User: The target is UreE, a urease accessory protein from Gammaproteobacteria, and the binder is a nanobody.

Target sequence: MIRLTRKSDQAVDTGVSLTLTYDQRIRSRLRVLLDDGREAGIFLERGICLRDGDSLISEDGLAVRVRAGDEALSCVRCDDPLLFARACYHLGNRHVALQIGPGRLSYPHDHVLDAMLRGLGLEVGLEQAPFEPEPGAYGAGHHAHDHRHHHDG

Starting nanobody: QVQLVESGGGSVQAGGSLRLSCVASGDTEFSLDWGWFRQAPGKEREGVAALGDSDGNTYYADSVKGRFTVSLDNAKNTVYLQMNSLKPEDTALYYCAATEEYIRDWTKESEYDYWGQGTQVTVSA

Here is the predicted structure of the unmutated complex.
């Protein structure tokens, strides 16, 4: 089993990649398969969040490119700023991780949440896409996303 | 393979406190998501609390929120359930559960690969 123990500060162009969902990219120690089928383990400090394009380095010096994998996402487009804000508020109040852009949001597919949003008057679609949700109170850095601590700081 | 062993169960009067422990052994080098479940006599087993490894997030059933606290000691591979202000309806066999996989619904038993044998908690009026 390949042991991936270090995150590189610089992207490394390599022929070896690893495709991970968001929940896998925030785990500190997990069993994975490389995209070529080799077994590997990720062993990082708690609090590190892997982003699409990051590199992991094995104990033997193998560089592996991280790819954000496609996930089943519920998606909403809304041009009404107040209705859009209400959608984000209700999803956030339920501790739902959200990817937010101008007039659009997405979250891991959940038929109960979909029904709630449709009840607010929103149209909810489905897609397979990478999921990169808003970080907590911290900015978009290399630091862990901590759902327990939605603080400025 | 991971083995889970619960301890700390017992009998207390209503309003009392207990702390349950669950120790993981075996192949424990990977992160675990943890769950606590309980089964009262004549009822189905239900989720009580959970702790996600990746972010340390905790989850609680509404019936125990504010009274129960789940925590993890990584150095000992041990998860705890601190149960305060216990009520007779908390009487149940409490199970520790864990998995190396991502959990989509912390309340679903099928999400967990490893289970302990349970520890009895009895709360008398």
């Amino acid at each position: 089993m390949i042991r991936l123990t270090r995150k590189s500060d610089q992207a490394v162009d390599t022929g070896v990649s690893l495709t991970l969902t968001y929940d896998q990219r925030i785990r500190s120690r997990l069993r994975v398969l490389l995209d070529d089928g080799r077994e590997a383990g990720i062993f990082l400090e708690r609090g590190i969040c892997l982003r699409d394009g990051d590199s992991l380095i094995s104990e033997d010096g193998l560089a592996v490119r991280v790819r954000a994998g496609d996930e089943a996402l519920s998606c909403v487009r809304c041009d009404d700023p107040l209705l859009f804000a209400r959608a984000c508020y209700h999803l956030g109040n339920r501790h739902v991780a959200l990817q937010i852009g101008p007039g659009r949001l997405s979250y891991p597919h959940d038929h109960v949440l979909d029904a709630m949003l449709r009840g607010l008057g929103l149209e909810v679609g489905l897609e397979q896409a990478p999921f990169e949700p808003e970080p907590g109170a911290y900015g978009a850095g290399h630091h862990a996303h901590d759902h327990r601590h939605h603080h400025d700081g | 393979q991971v083995q889970l062993v619960e301890s700390g169960g017992g009998s207390v009067q209503a309003g009392g406190s207990l702390r349950l422990s669950c120790v993981a052994s075996g192949d424990t080098e990977f992160s675990l998501d943890w769950g606590w479940f309980r089964q009262a006599p004549g009822k189905e087993r239900e989720g009580v609390a959970a702790l996600g490894d990746s972010d340390g997030n905790t989850y609680y059933a509404d019936s125990v929120k504010g009274r129960f606290t789940v925590s993890l000691d990584n150095a000992k591979n041990t998860v705890y359930l601190q149960m305060n202000s216990l009520k007779p309806e908390d009487t149940a066999l409490y199970y520790c559960a864990a998995t190396e996989e991502y959990i989509r619904d912390w309340t679903k038993e099928s999400e967990y690969d490893y289970w302990g044998q349970g520890t009895q908690v009895t709360v008398s009026a």

Where does it sit?

Advisor: The modelled site is rich in arginine, spanning target residues D23 to R31 along with M1, R3, F43, R46 and their neighbors. Numbering is sequential along each chain, without an antibody scheme. All structures and binding effects here come from computation, not measurement.

User: Each candidate builds on the best design so far, the reference. What does S54->G + E111->Q do?

Advisor: It is predicted to boost binding and becomes the reference. In CDR2, serine 54 rests against target R27, whereas glycine only grazes I26 and R27. Position 111 in CDR3 makes no lasting contact either way. The pose shifts, perhaps helped by glycine's flexibility, but the contacts don't explain the gain.

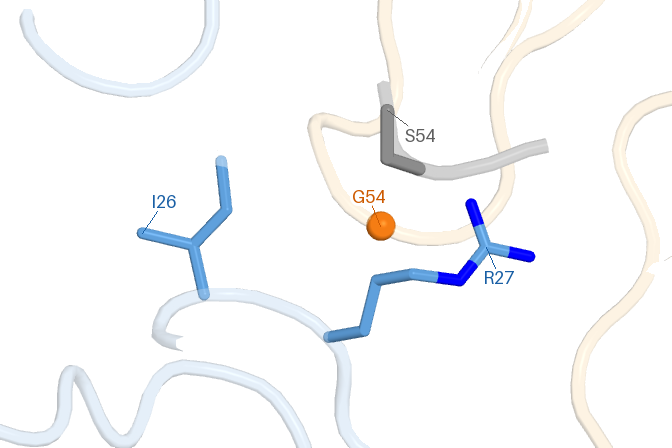
S54->G beside target I26 and R27, with the old side chain gray, the new one orange and target residues blue. Throughout, dashed lines are the polar contacts of just the one model drawn; the description keeps to bonds found in a majority of the models.

User: What about F30->E + S31->W in CDR1?

Advisor: This candidate is predicted to diminish binding sharply, and no reliable pose emerges. Binder F30 lies against target M1, R29, L30, R31 and F43, while binder S31 hydrogen-bonds along target R27, S28 and R29. Glutamate probably suits that partly greasy patch poorly, and tryptophan may crowd the close backbone pairing.

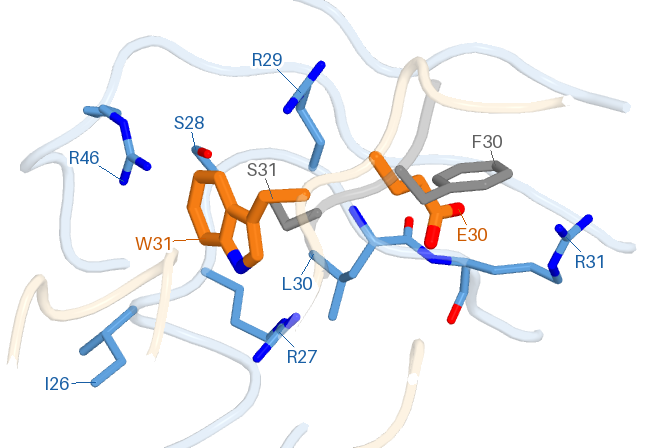
F30->E + S31->W laid onto the reference pose, with target I26 through R31 and R46.

User: And D27->W + G52->S?

Advisor: A steep drop in binding is predicted, again without a dependable pose. Binder D27 in CDR1 has a salt bridge to target R31 that tryptophan cannot make. G52 in CDR2 only brushes target R148, though serine could strain the loop. Either edit might be responsible.

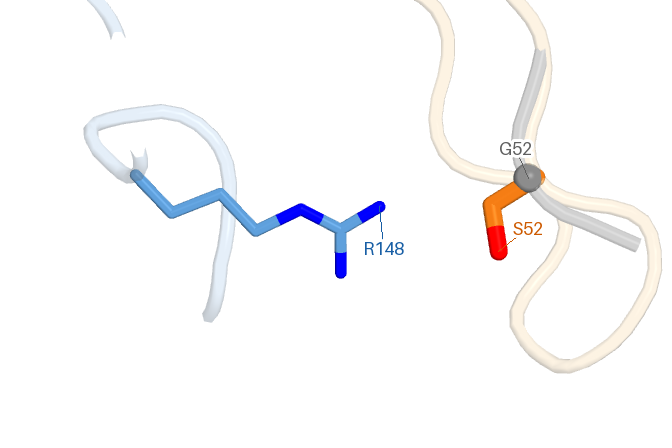
G52->S laid onto the reference pose, near target R148.

User: How does E100->M + Y102->L + R104->L fare in CDR3?

Advisor: It is predicted to diminish binding greatly. Binder E100 loses its salt bridge to target R31, and binder R104 loses its bridge to D23 and backbone bond to H149. In the shifted pose, leucine 102 meets target D23, Q24 and R27, and binder D53 gains a hydrogen bond to S28. These apparently cannot replace the charge pairs.

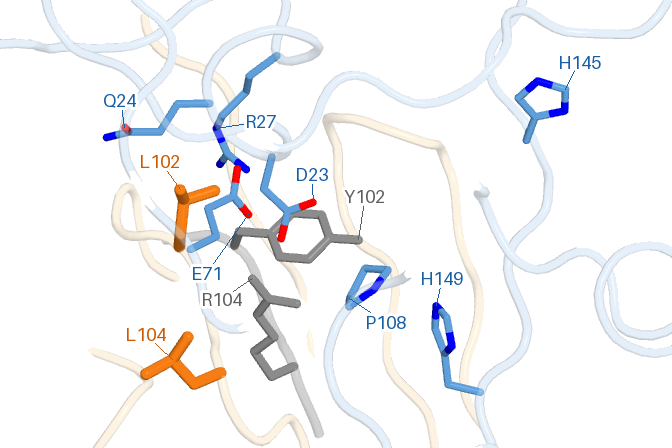
Y102->L + R104->L, with target residues including D23, Q24, R27 and H149.

User: What happens with D55->N + Y102->P?

Advisor: The pair is predicted to boost binding, so it is carried forward. Tyrosine 102 touches target D23 and R148; proline settles against D23, Q24 and R27 as the pose moves. In CDR2, asparagine 55 gives up aspartate's salt bridge to target R148 and skims I26. Binder R104's bridge to D23 also goes, so neither bridge appears essential. Proline may stiffen CDR3 usefully, though its effect isn't isolated.

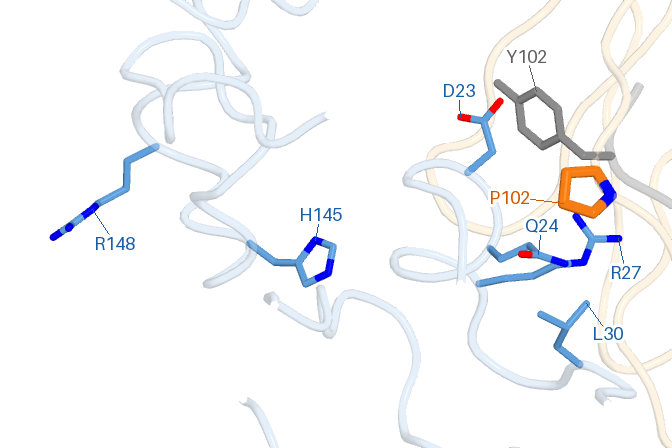
Y102->P, with target residues including D23, Q24, R27 and R148.

User: What about E29->S + S31->P?

Advisor: Predicted binding is heavily diminished, with no trustworthy pose. In the reference, binder E29 in CDR1 pairs with target R3, hydrogen-bonds to R29 through its backbone and leans on F43. Serine lacks its charge and reach. Proline 31 has neither a hydroxyl nor a backbone NH, which probably disrupts the bonding to target R27 through R29.

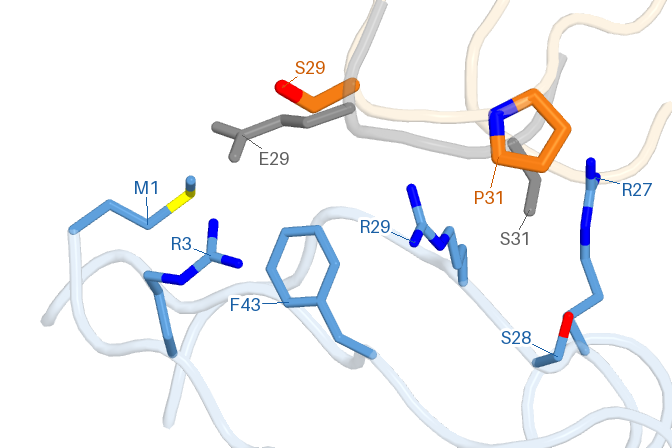
E29->S + S31->P, with target M1, R3, R27 through R29 and F43.

User: And G54->S + N57->I in CDR2?

Advisor: Binding is predicted to stay about the same, so the reference stands. The restored serine rests on target I26 and R27, and isoleucine 57 grazes H149 and H151 where asparagine had no stable partner. This extra contact brings no evident benefit.

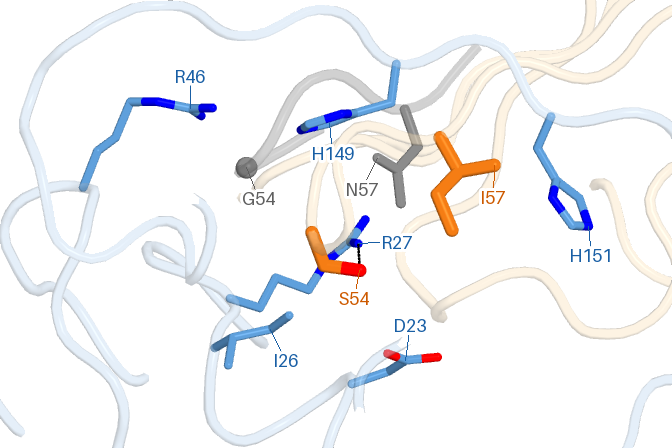
G54->S + N57->I, with target residues including I26, R27, H149 and H151.

User: What does S31->G + E100->M do?

Advisor: It is predicted to diminish binding severely, leaving the pose uncertain. Glycine removes the hydroxyl that bonds to the target around S28. Methionine cannot keep binder E100's salt bridge to target R31. Both remove polar anchors, and their costs can't be separated.

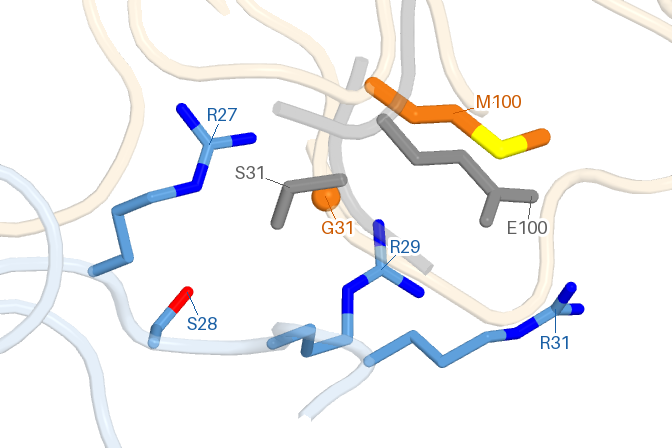
S31->G + E100->M, with target R27, S28, R29 and R31.

User: How about E100->Q + P102->L?

Advisor: This too is predicted to diminish binding greatly. Glutamine resembles glutamate in shape, yet the salt bridge to target R31 and backbone bond to R27 give way to glancing contacts in a shifted pose. Leucine 102 keeps proline's partners, target D23, Q24 and R27. That suggests the charge matters, although losing proline's rigidity may contribute.

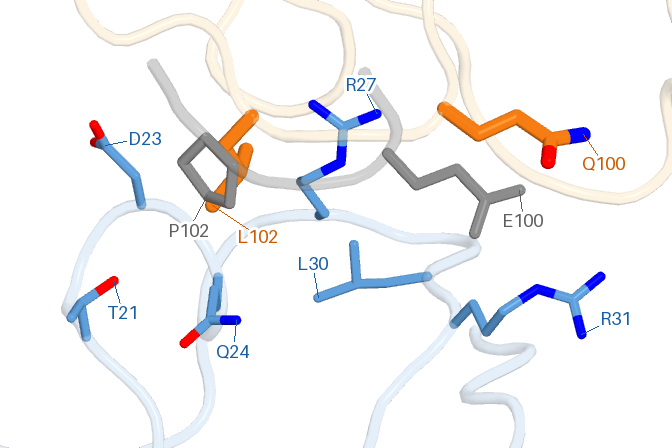
E100->Q + P102->L, with target residues including D23, Q24, R27 and R31.

User: And L32->G + I103->V?

Advisor: A large loss of binding is predicted, with no convincing pose. Binder L32 in CDR1 hardly reaches target R27, and I103 in CDR3 has no persistent target contact, so contacts don't explain it. These side chains may support the loops' shapes.

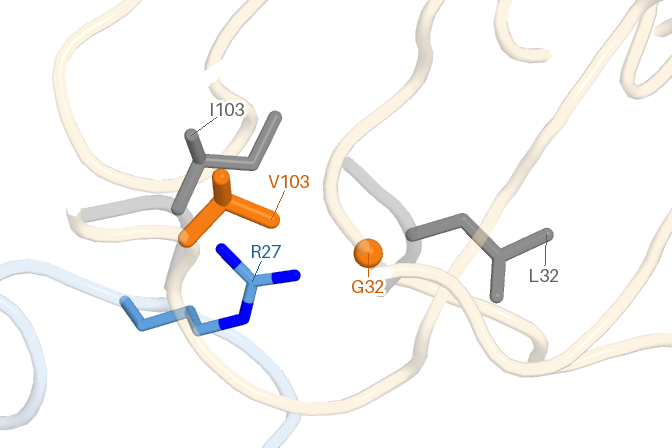
L32->G + I103->V laid onto the reference pose, near target R27.

User: What comes of D33->Y + I103->Y?

Advisor: The candidate is predicted to diminish binding substantially. Binder D33 in CDR1 forms a salt bridge with target R27; tyrosine instead lies against L30 and hydrogen-bonds to the backbone of R31. Position 103 still has no steady partner. The pose shifts and binder P102 leaves target Q24 and R27, suggesting that D33 helps hold the arrangement together.

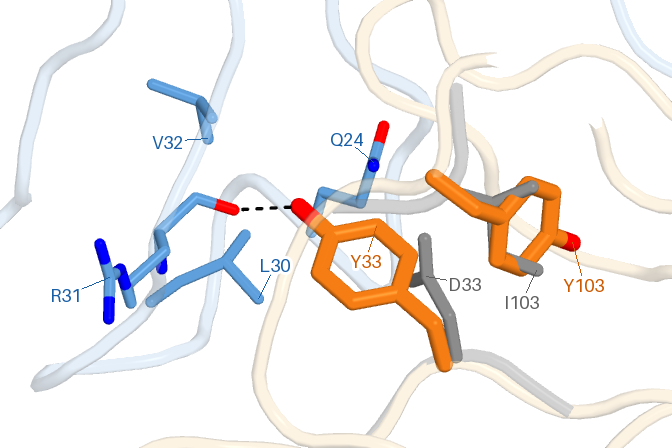
D33->Y + I103->Y, with the old binder laid onto the new pose and target Q24, L30, R31 and V32.

User: What about F30->M + S31->D?

Advisor: Predicted binding is essentially unchanged, and the reference stays. Methionine covers phenylalanine's patch on the target except for G41. Aspartate keeps the hydrogen bonding along target R27 through R29 and adds a salt bridge to R29. Both may be tolerated, or a gain may offset a loss.

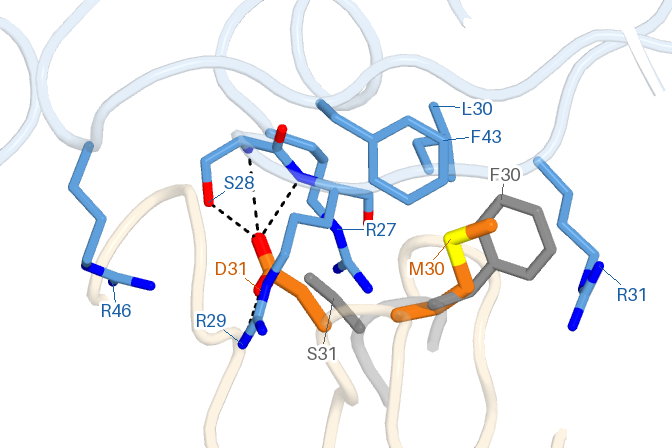
F30->M + S31->D, with target R27 through R31, F43 and R46.

User: And S31->D + N57->I + D105->Y?

Advisor: This combination is predicted to boost binding and becomes the reference. With a shift in pose, aspartate 31 keeps serine's backbone bonds and gains salt bridges to target R29 and R46. Neither position 57 nor CDR3 position 105 holds a target contact before or after. The new charge pairing is a plausible cause, but indirect effects of the other edits remain possible.

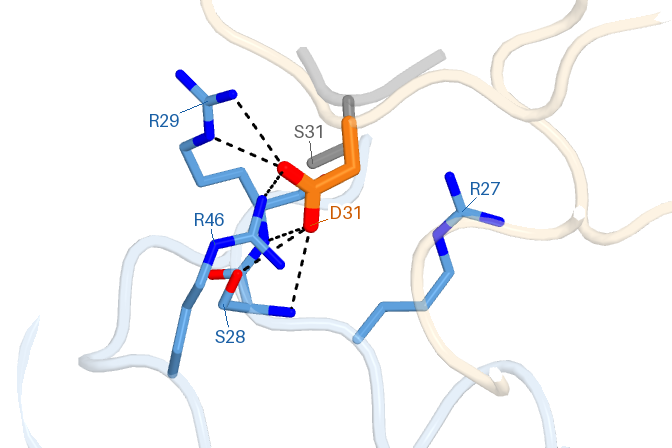
S31->D, with target R27, S28, R29 and R46.

User: What does D31->T + P102->L do?

Advisor: It is predicted to diminish binding. Threonine hydrogen-bonds much as serine did but loses the bridges to target R29 and R46, while leucine retains only target D23. The pose moves, loosening binder E29 and F30. Binder D27 and R104 regain bridges to target R31 and D23 respectively, apparently without making up the difference.

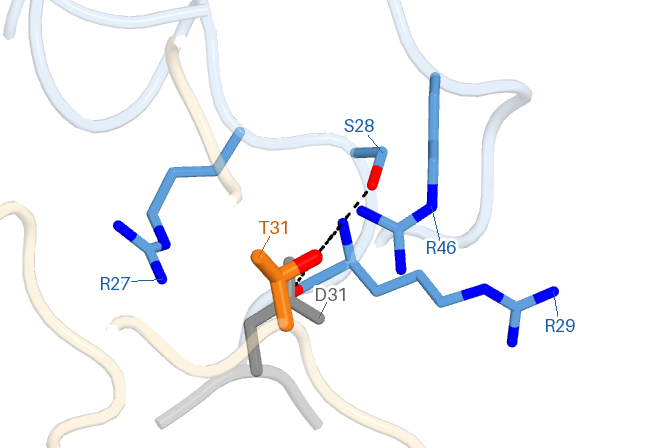
D31->T, with target R27, S28, R29 and R46.

User: How does L32->Y + D53->Y fare?

Advisor: Binding is predicted to diminish sharply. In CDR2, tyrosine 53 touches and hydrogen-bonds to target R46 but loses aspartate's salt bridge. Tyrosine 32, like leucine, just brushes target R27. Binder D27 regains its bridge to target R31, but binder E29 and D31 lose bonds to target R29, and binder F30 leaves G41. The lost charge and added bulk may both unsettle the interface.

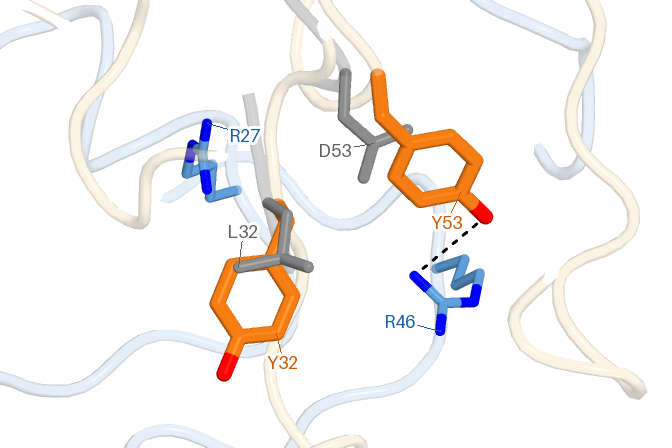
L32->Y + D53->Y, with target R27 and R46.

User: Which design is best overall?

Advisor: The one carrying S31->D + S54->G + D55->N + N57->I + Y102->P + D105->Y + E111->Q. It is predicted to bind far better than the start, with moderate confidence in its interface.

Final sequence: QVQLVESGGGSVQAGGSLRLSCVASGDTEFDLDWGWFRQAPGKEREGVAALGDGNGITYYADSVKGRFTVSLDNAKNTVYLQMNSLKPEDTALYYCAATEEPIRYWTKESQYDYWGQGTQVTVSA

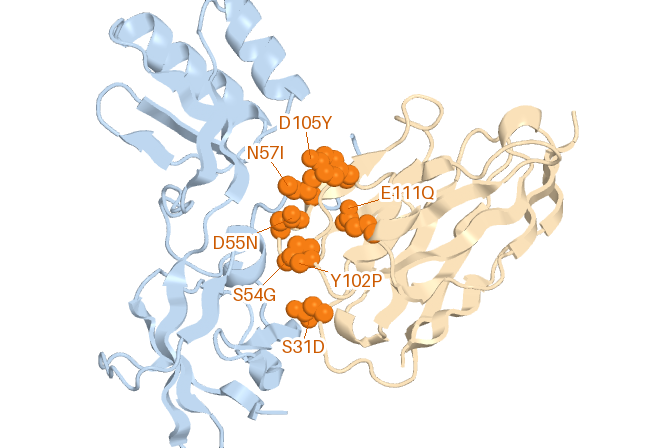
The final complex, with the target pale blue, the binder pale orange and side chains that differ from the start as orange spheres.

User: What does this target want from a binder?

Advisor: The predictions favor acidic side chains facing its arginines: binder E29 with target R3, D31 with R29 and R46, D33 with R27, D53 with R46, and E100 with R31. Binder position 31 also pairs with the target's backbone and seems to suit a small hydrogen-bonding residue, especially aspartate. Position 30 favors a sizable hydrophobic side chain, phenylalanine or possibly methionine, against target M1, L30 and F43. Proline is favored at binder 102, against target D23, Q24 and R27.

The predictions argue against neutralizing those acids, charging position 30, or putting tryptophan, proline or glycine at 31. Binder D27, G52, L32 and I103 also deserve caution despite little direct contact in the final design. Since every candidate combines edits, these preferences for individual positions remain inferences.